# Mutations in a minibinder against HypA

The target is the hydrogenase maturation factor HypA from Coprothermobacter.

Target sequence: MHEYYVAKHTIYQVKKELGEVHPSLVKKVGLEIGKMSGIIPEALEMYLGLIAPEEGLTNASFVITLAPVLFRCNDCNTLFEPSRELFWCPNCNSSNVTFVSGNELKIQYIDVQNESKEV

Starting binder sequence: GREAKLALIRRLIGIFSPKTQKRLRQIVNKKRRRHPGSDETLRIIIAFLIDYGRRRNPEGLARVLAQ

The two are predicted to dock like this:
Amino acid sequence: MHEYYVAKHTIYQVKKELGEVHPSLVKKVGLEIGKMSGIIPEALEMYLGLIAPEEGLTNASFVITLAPVLFRCNDCNTLFEPSRELFWCPNCNSSNVTFVSGNELKIQYIDVQNESKEV
Amino acid sequence: GREAKLALIRRLIGIFSPKTQKRLRQIVNKKRRRHPGSDETLRIIIAFLIDYGRRRNPEGLARVLAQ
Repeated sequence: MHEYYVAKHTIYQVKKELGEVHPSLVKKVGLEIGKMSGIIPEALEMYLGLIAPEEGLTNASFVITLAPVLFRCNDCNTLFEPSRELFWCPNCNSSNVTFVSGNELKIQYIDVQNESKEV
Repeated sequence: GREAKLALIRRLIGIFSPKTQKRLRQIVNKKRRRHPGSDETLRIIIAFLIDYGRRRNPEGLARVLAQ
């Protein structure tokens, strides 16, 4: 399952961002996952709860939010979220569009005891 | 049924080390309390336990699933 490796990578990246801050001081980690990532939020949450303490994040909780899928029209620069019926620019009807976001995982913040860090 | 899913969850948890079983029970119980009576929640828990079992003790998982 994809979520196991996503959780391990996420925890690695959290610890990398902490530098010399002890992982036990982390209270909350905010995660944003794209709707097209294929990541099941409930499974990721369970894997994070299982793995994080083993990696020193003994006091951390994780908050997962979903991000929309976004495209940009290369002809008119309109930023849009495609619908089932419209996979082309809603402003100028161009099919010359570029995927912008909606398939990645992003660490939004790491909340540490007595301070917070934005990532 | 529901009782069958709960029995399967218990058997799946049992394939892991005692330390992991304790953690899994905490995680599973927390998830169940947030969604009482939800059959979908039990299916999600089972899928999670099967996936993790495949990674950590595939032989133990195979024995549980053969039943």

All structures and outcomes described here are model predictions, and none has been checked by experiment.

## Lysine in place of Arg23, leucine in place of Asp51

In the starting binder, the first working design, Arg23 hydrogen-bonds to the backbone of target Gly49, while Asp51 touches target Met1 and hydrogen-bonds to Tyr47. With lysine and leucine in their places, the mutant is far inferior by the score and has no reliable docked position. Lost hydrogen bonds may be responsible, though neither mutation is isolated.

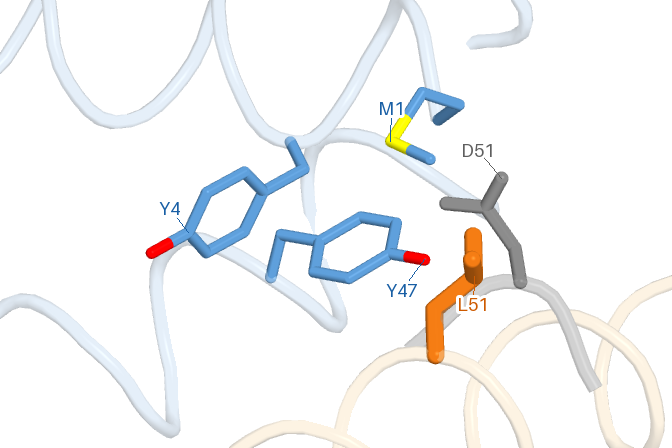
Leucine (orange) in place of Asp51 (gray), with target Met1, Tyr4 and Tyr47 in blue. Each close-up shows one of several predicted models, with close polar atoms joined by dashes; the text follows the consensus of the predictions, so the two can differ.

## Methionine in place of Phe48, phenylalanine in place of Arg55

Binder Phe48 rests against target Met46 and Tyr47; binder Arg55 lies against target Tyr4 and Tyr5, hydrogen-bonding to Tyr5 and the Met1 backbone. By the score, the double mutant is inferior. Its placement is uncertain, perhaps partly because phenylalanine cannot supply arginine's hydrogen bonds.

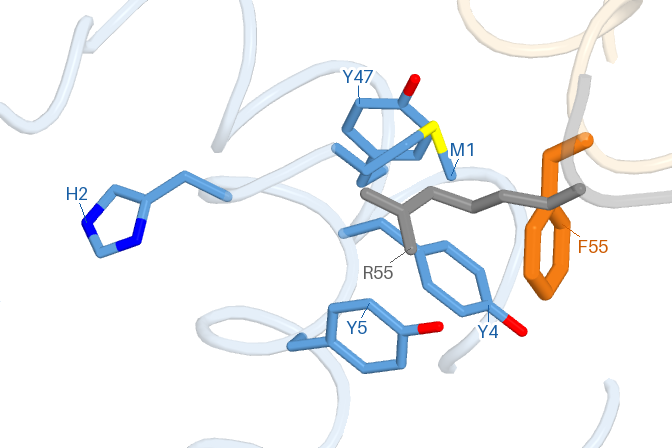
Phenylalanine in place of Arg55, near target Met1, Tyr4 and Tyr5.

## Isoleucine in place of Thr41

Thr41, in binder helix 3, makes no lasting contact with the target. Isoleucine proves superior by the score and enters the working design. It reaches target Glu42, while binder Ile45 gains contact with target Met46 and binder Phe48 with target Leu50. The larger nonpolar side chain probably helps seat the helix.

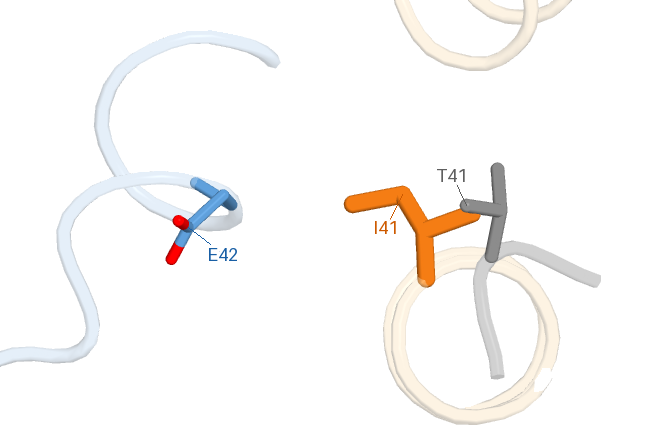
Isoleucine in place of Thr41, beside target Glu42.

## Valine in place of Ile27, tyrosine in place of Arg55

Ile27, in binder helix 2, covers target Met46, Gly49 and Leu50, and binder Arg55 engages target Tyr4 and Tyr5. Changing both gives a mutant far inferior by the score, with no dependable binding geometry. Valine may underfill its site, or tyrosine may lack arginine's flexible reach.

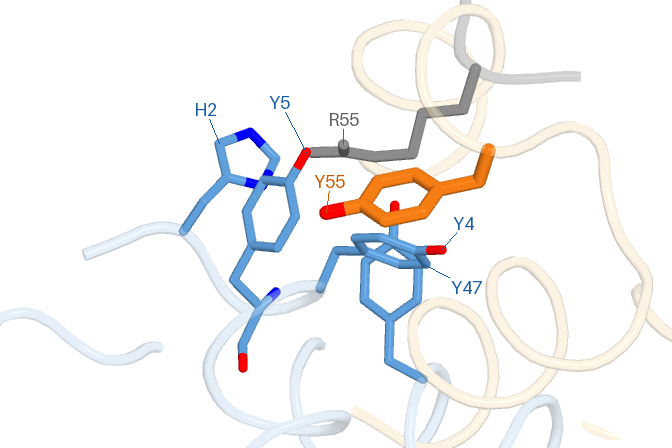
Tyrosine in place of Arg55, overlaid on the working design's pose near target Tyr4, Tyr5 and Tyr47.

## Tyrosine in place of Asp51

Binder Asp51 hydrogen-bonds to target Tyr47. Tyrosine here is inferior by the score and leaves the docking uncertain. A bulky ring probably fits poorly where a short carboxylate meets its partner.

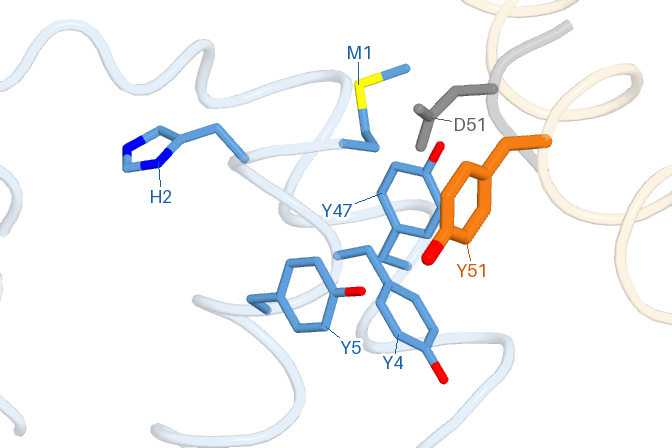
Tyrosine in place of Asp51, among target Met1, Tyr4, Tyr5 and Tyr47.

## Tyrosine in place of Leu24

Leu24, in binder helix 2, makes a nonpolar contact with target Leu50. The score rates the tyrosine mutant far inferior. No well-defined complex emerges, suggesting that the ring is too large, or its hydroxyl too polar, for this spot.

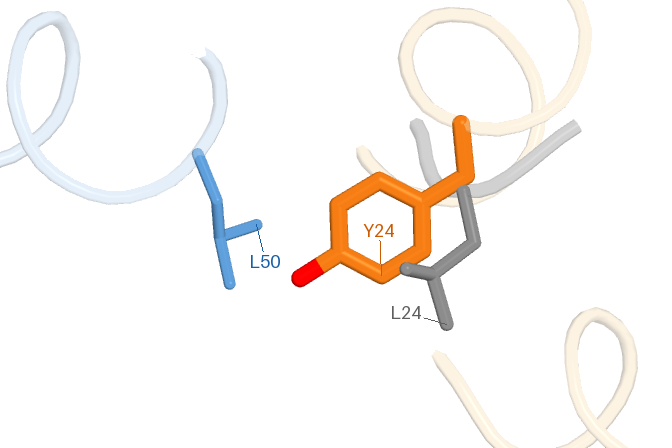
Tyrosine in place of Leu24, beside target Leu50.

## Serine in place of Ile27, glutamate in place of Ile44

Binder Ile27 sits over target Met46, Gly49 and Leu50, while binder Ile44 touches target Glu42. The mutant is far inferior by the score and cannot be placed with confidence. Both mutations remove nonpolar surface, and the glutamate may also repel Glu42.

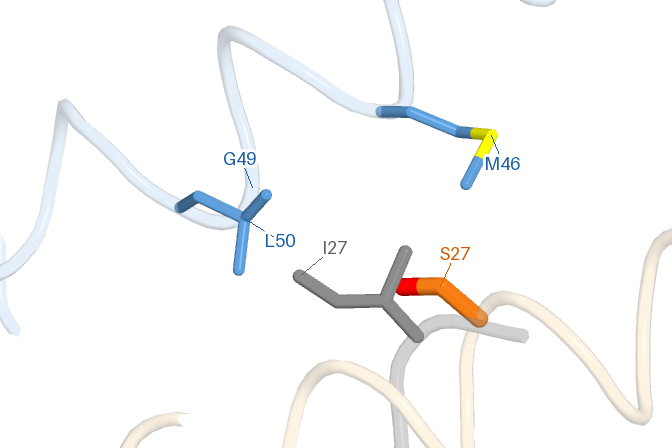
Serine in place of Ile27, with target Met46, Gly49 and Leu50.

## Proline in place of Arg56

Arg56, in binder helix 3, only grazes target Glu54. The proline mutant is about level by the score and is not carried forward. The binder adopts a different pose, with Pro56 against target Ile40, so the tie says little about proline in the earlier arrangement.

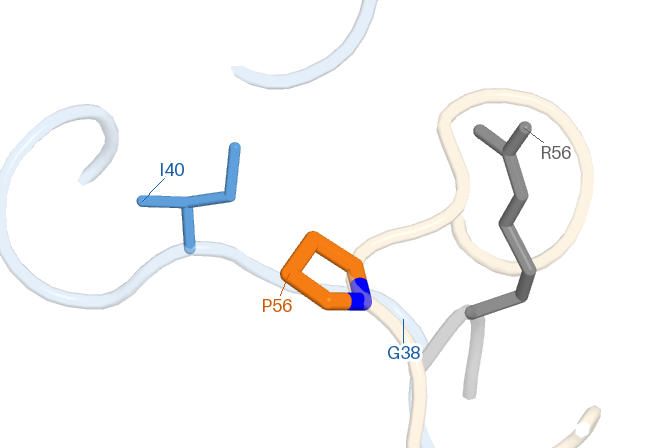
Proline in place of Arg56, near target Gly38 and Ile40, with the earlier binder overlaid on the mutant's pose.

## Glutamine in place of Lys31

Lys31, in binder helix 2, lies against target Glu42 and Met46 and forms a salt bridge with Glu45. Glutamine is far superior by the score and joins Ile41 in the working design. It keeps both packing contacts and hydrogen-bonds to Glu45, while binder Lys30 takes up the salt bridge and binder Ile44 shifts from target Glu42 to Ile40. A neutral amide may relieve crowding of positive charge between binder Lys30 and Arg34.

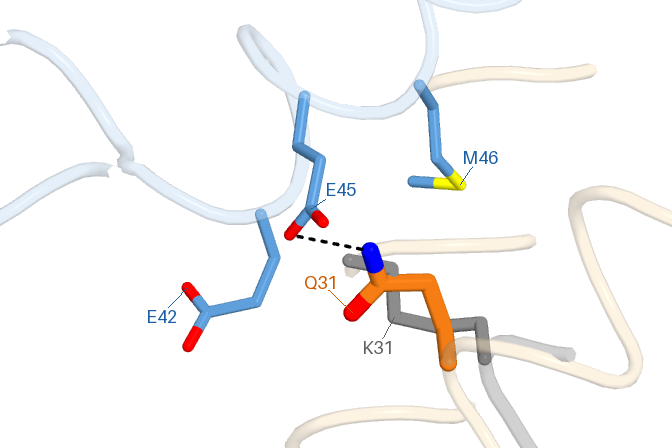
Glutamine in place of Lys31, with target Glu42, Glu45 and Met46.

## Asparagine in place of Gln31

Binder Gln31 contacts target Glu42, Glu45 and Met46. Asparagine, the same amide on a chain one methylene shorter, is far inferior by the score. Only the Met46 contact survives, so reach appears to matter along with the functional group.

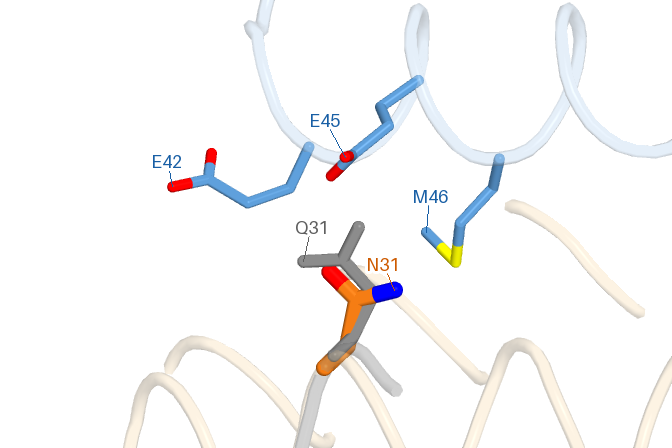
Asparagine in place of Gln31, with target Glu42, Glu45 and Met46.

## Serine in place of Phe48, isoleucine in place of Tyr52

Both binder rings press on target Tyr47 and Leu50; Phe48 also meets target Met46, and the Tyr52 backbone hydrogen-bonds to Tyr47. By the score, this pair of replacements is far inferior. Ile52 keeps the packing partners but loses the hydrogen bond, and Ser48 reaches only Met46. Poorer coverage of the target's nonpolar patch is a likely cause.

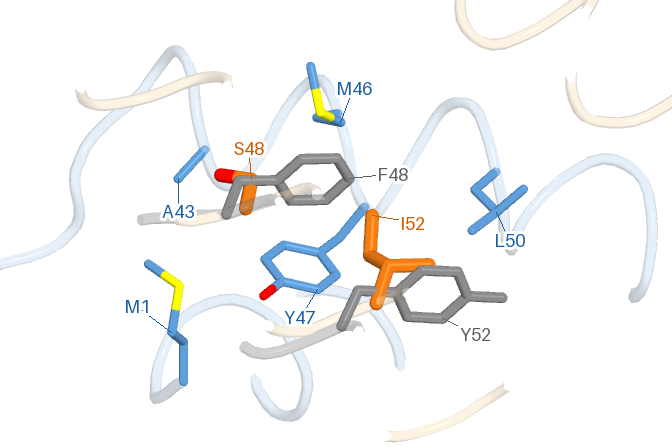
Serine in place of Phe48 and isoleucine in place of Tyr52, facing target Met46, Tyr47 and Leu50.

## Aspartate in place of Ile41

Binder Ile41 leans on target Glu42. The aspartate mutant comes out far inferior by the score. Asp41 holds no stable target contact, and binder His35 loses its hydrogen bond to Glu42, consistent with repulsion between the two carboxylates.

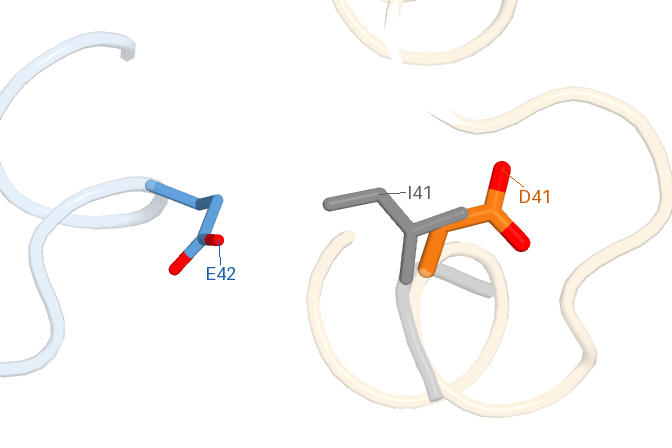
Aspartate in place of Ile41, beside target Glu42.

## Leucine in place of Ile27, lysine in place of Tyr52

Binder Ile27 spans target Met46, Gly49 and Leu50, and binder Tyr52 engages target Tyr47 and Leu50. This mutant is inferior by the score. Leu27 no longer touches Met46, and Lys52 loses Tyr47 altogether; either gap could account for the result.

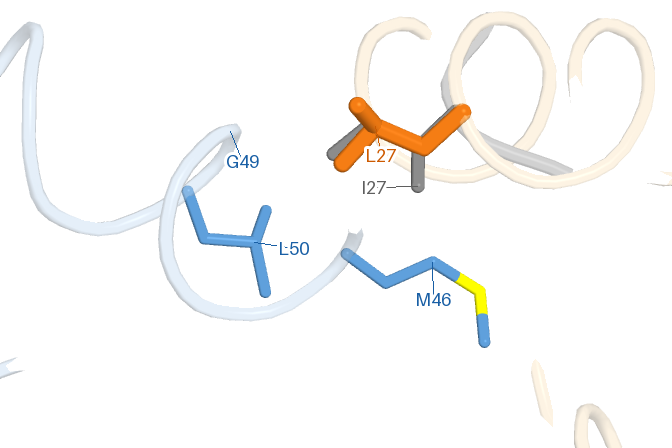
Leucine in place of Ile27, with target Met46, Gly49 and Leu50.

## Arginine in place of Glu40, leucine in place of Phe48

Binder Glu40 has no persistent target partner, whereas binder Phe48 touches target Met46, Tyr47 and Leu50. The double mutant is superior by the score and becomes the working design. Arg40 forms a salt bridge with target Glu42, and Leu48 nestles among target Met1, Ala43, Met46 and Tyr47. Binder Tyr52 gains a hydrogen bond to target Glu54, while binder His35 loses its bond to Glu42. Charge pairing and a better nonpolar fit may both contribute, but their shares cannot be separated.

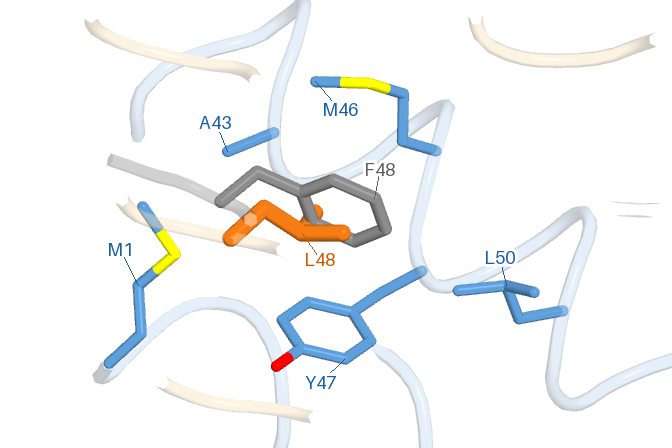
Leucine in place of Phe48, among target Met1, Ala43, Met46, Tyr47 and Leu50.

## Lysine in place of Ile45

Ile45, in binder helix 3, abuts target Met46. Lysine there is far inferior by the score. It still touches Met46, but the backbone of binder Tyr52 loses its hydrogen bond to target Tyr47. A charge in these nonpolar surroundings probably disturbs how the helix sits.

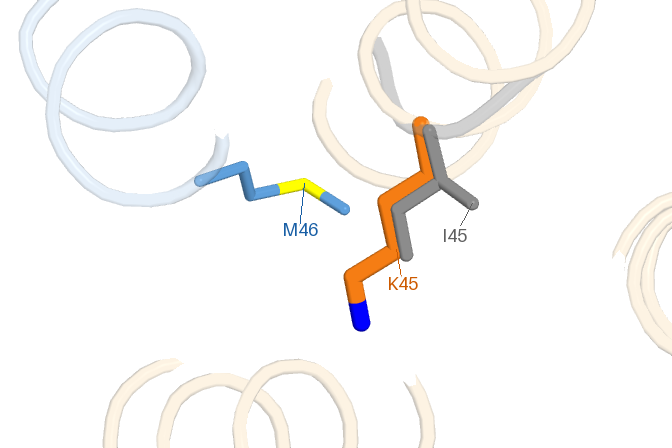
Lysine in place of Ile45, beside target Met46.

## Glutamate in place of Leu24

Binder Leu24 still rests on target Leu50. With glutamate, the design is far inferior by the score and lacks a trustworthy docked structure. Together with the tyrosine mutant, this points to a need for a moderately sized nonpolar side chain.

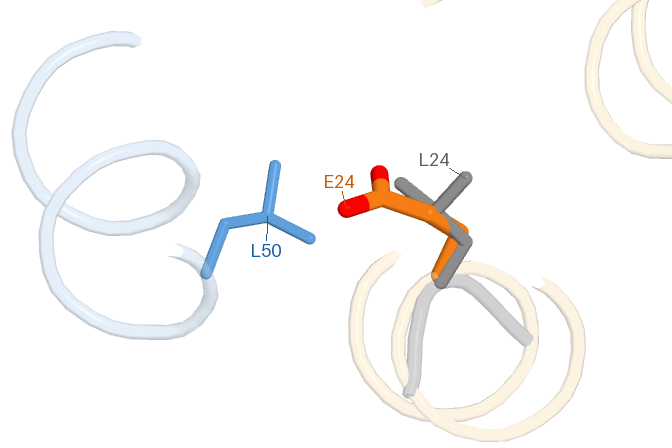
Glutamate in place of Leu24, overlaid on the working design's pose beside target Leu50.

## Leucine in place of Arg55

Binder Arg55 lies along target Tyr4 and Tyr5 and hydrogen-bonds to the latter. The score marks the leucine mutant as inferior. Leu55 retains only Tyr4; binder Ile44 also loses target Ile40, and binder Leu48 loses target Met1 and Ala43. Arginine's length and polar tip seem to help hold helix 3 in position.

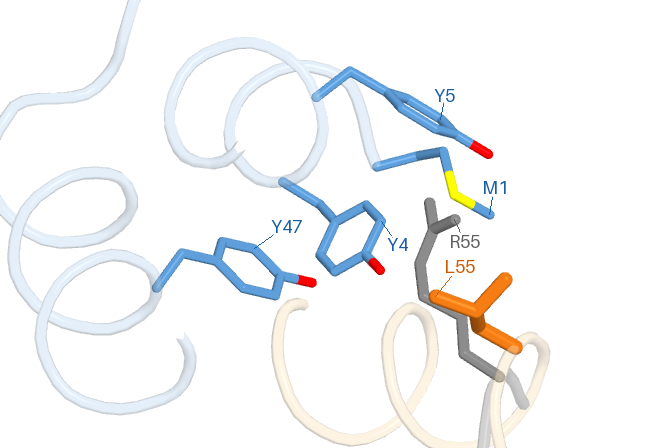
Leucine in place of Arg55, near target Met1, Tyr4, Tyr5 and Tyr47.

## The resulting design

The best design overall carries glutamine in place of Lys31, arginine in place of Glu40, isoleucine in place of Thr41 and leucine in place of Phe48. It is far superior to the start by the score, and its interface is predicted with confidence.

Final binder sequence: GREAKLALIRRLIGIFSPKTQKRLRQIVNKQRRRHPGSDRILRIIIALLIDYGRRRNPEGLARVLAQ

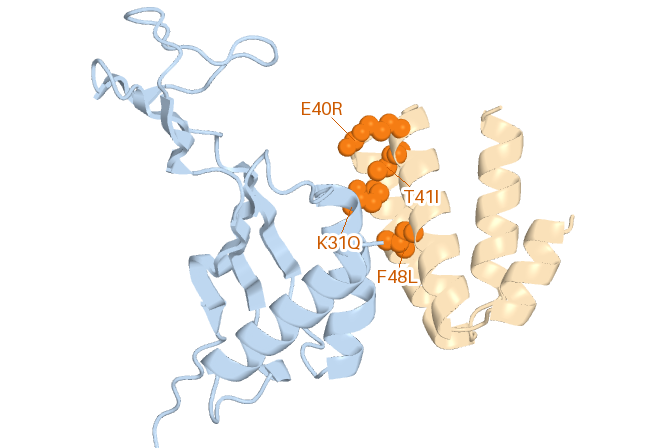
The final complex, with the target in pale blue, the binder in pale orange and the side chains that differ from the start as orange spheres.

## What HypA wants from a binder

The predictions favor a nonpolar center over target Met46, Tyr47 and Leu50. The binder supplies it with Leu24 and Ile27 from helix 2 and Ile45, Leu48 and the Tyr52 ring from helix 3. Binder Ile41 extends the packing to target Glu42, and binder Ile44 to target Ile40 and Ala43.

Around this center, the favored design meets the target's glutamates with positive charge: binder Lys30 and Arg34 pair with target Glu45, binder Arg40 with target Glu42, and binder Arg56 with target Glu54. At binder position 31, however, neutral glutamine outranks both lysine and the shorter asparagine. Near the target's N-terminus, the predictions favor keeping the hydrogen bonds of binder Asp51, to target Met1 and Tyr47, and binder Arg55, to target Tyr5.

The binder mutations to avoid, on these predictions, are tyrosine or glutamate at 24, asparagine at 31, aspartate at 41, lysine at 45, tyrosine at 51 and leucine at 55. Replacing Ile27 or Tyr52 also looks unfavorable, though that evidence comes only from double mutants.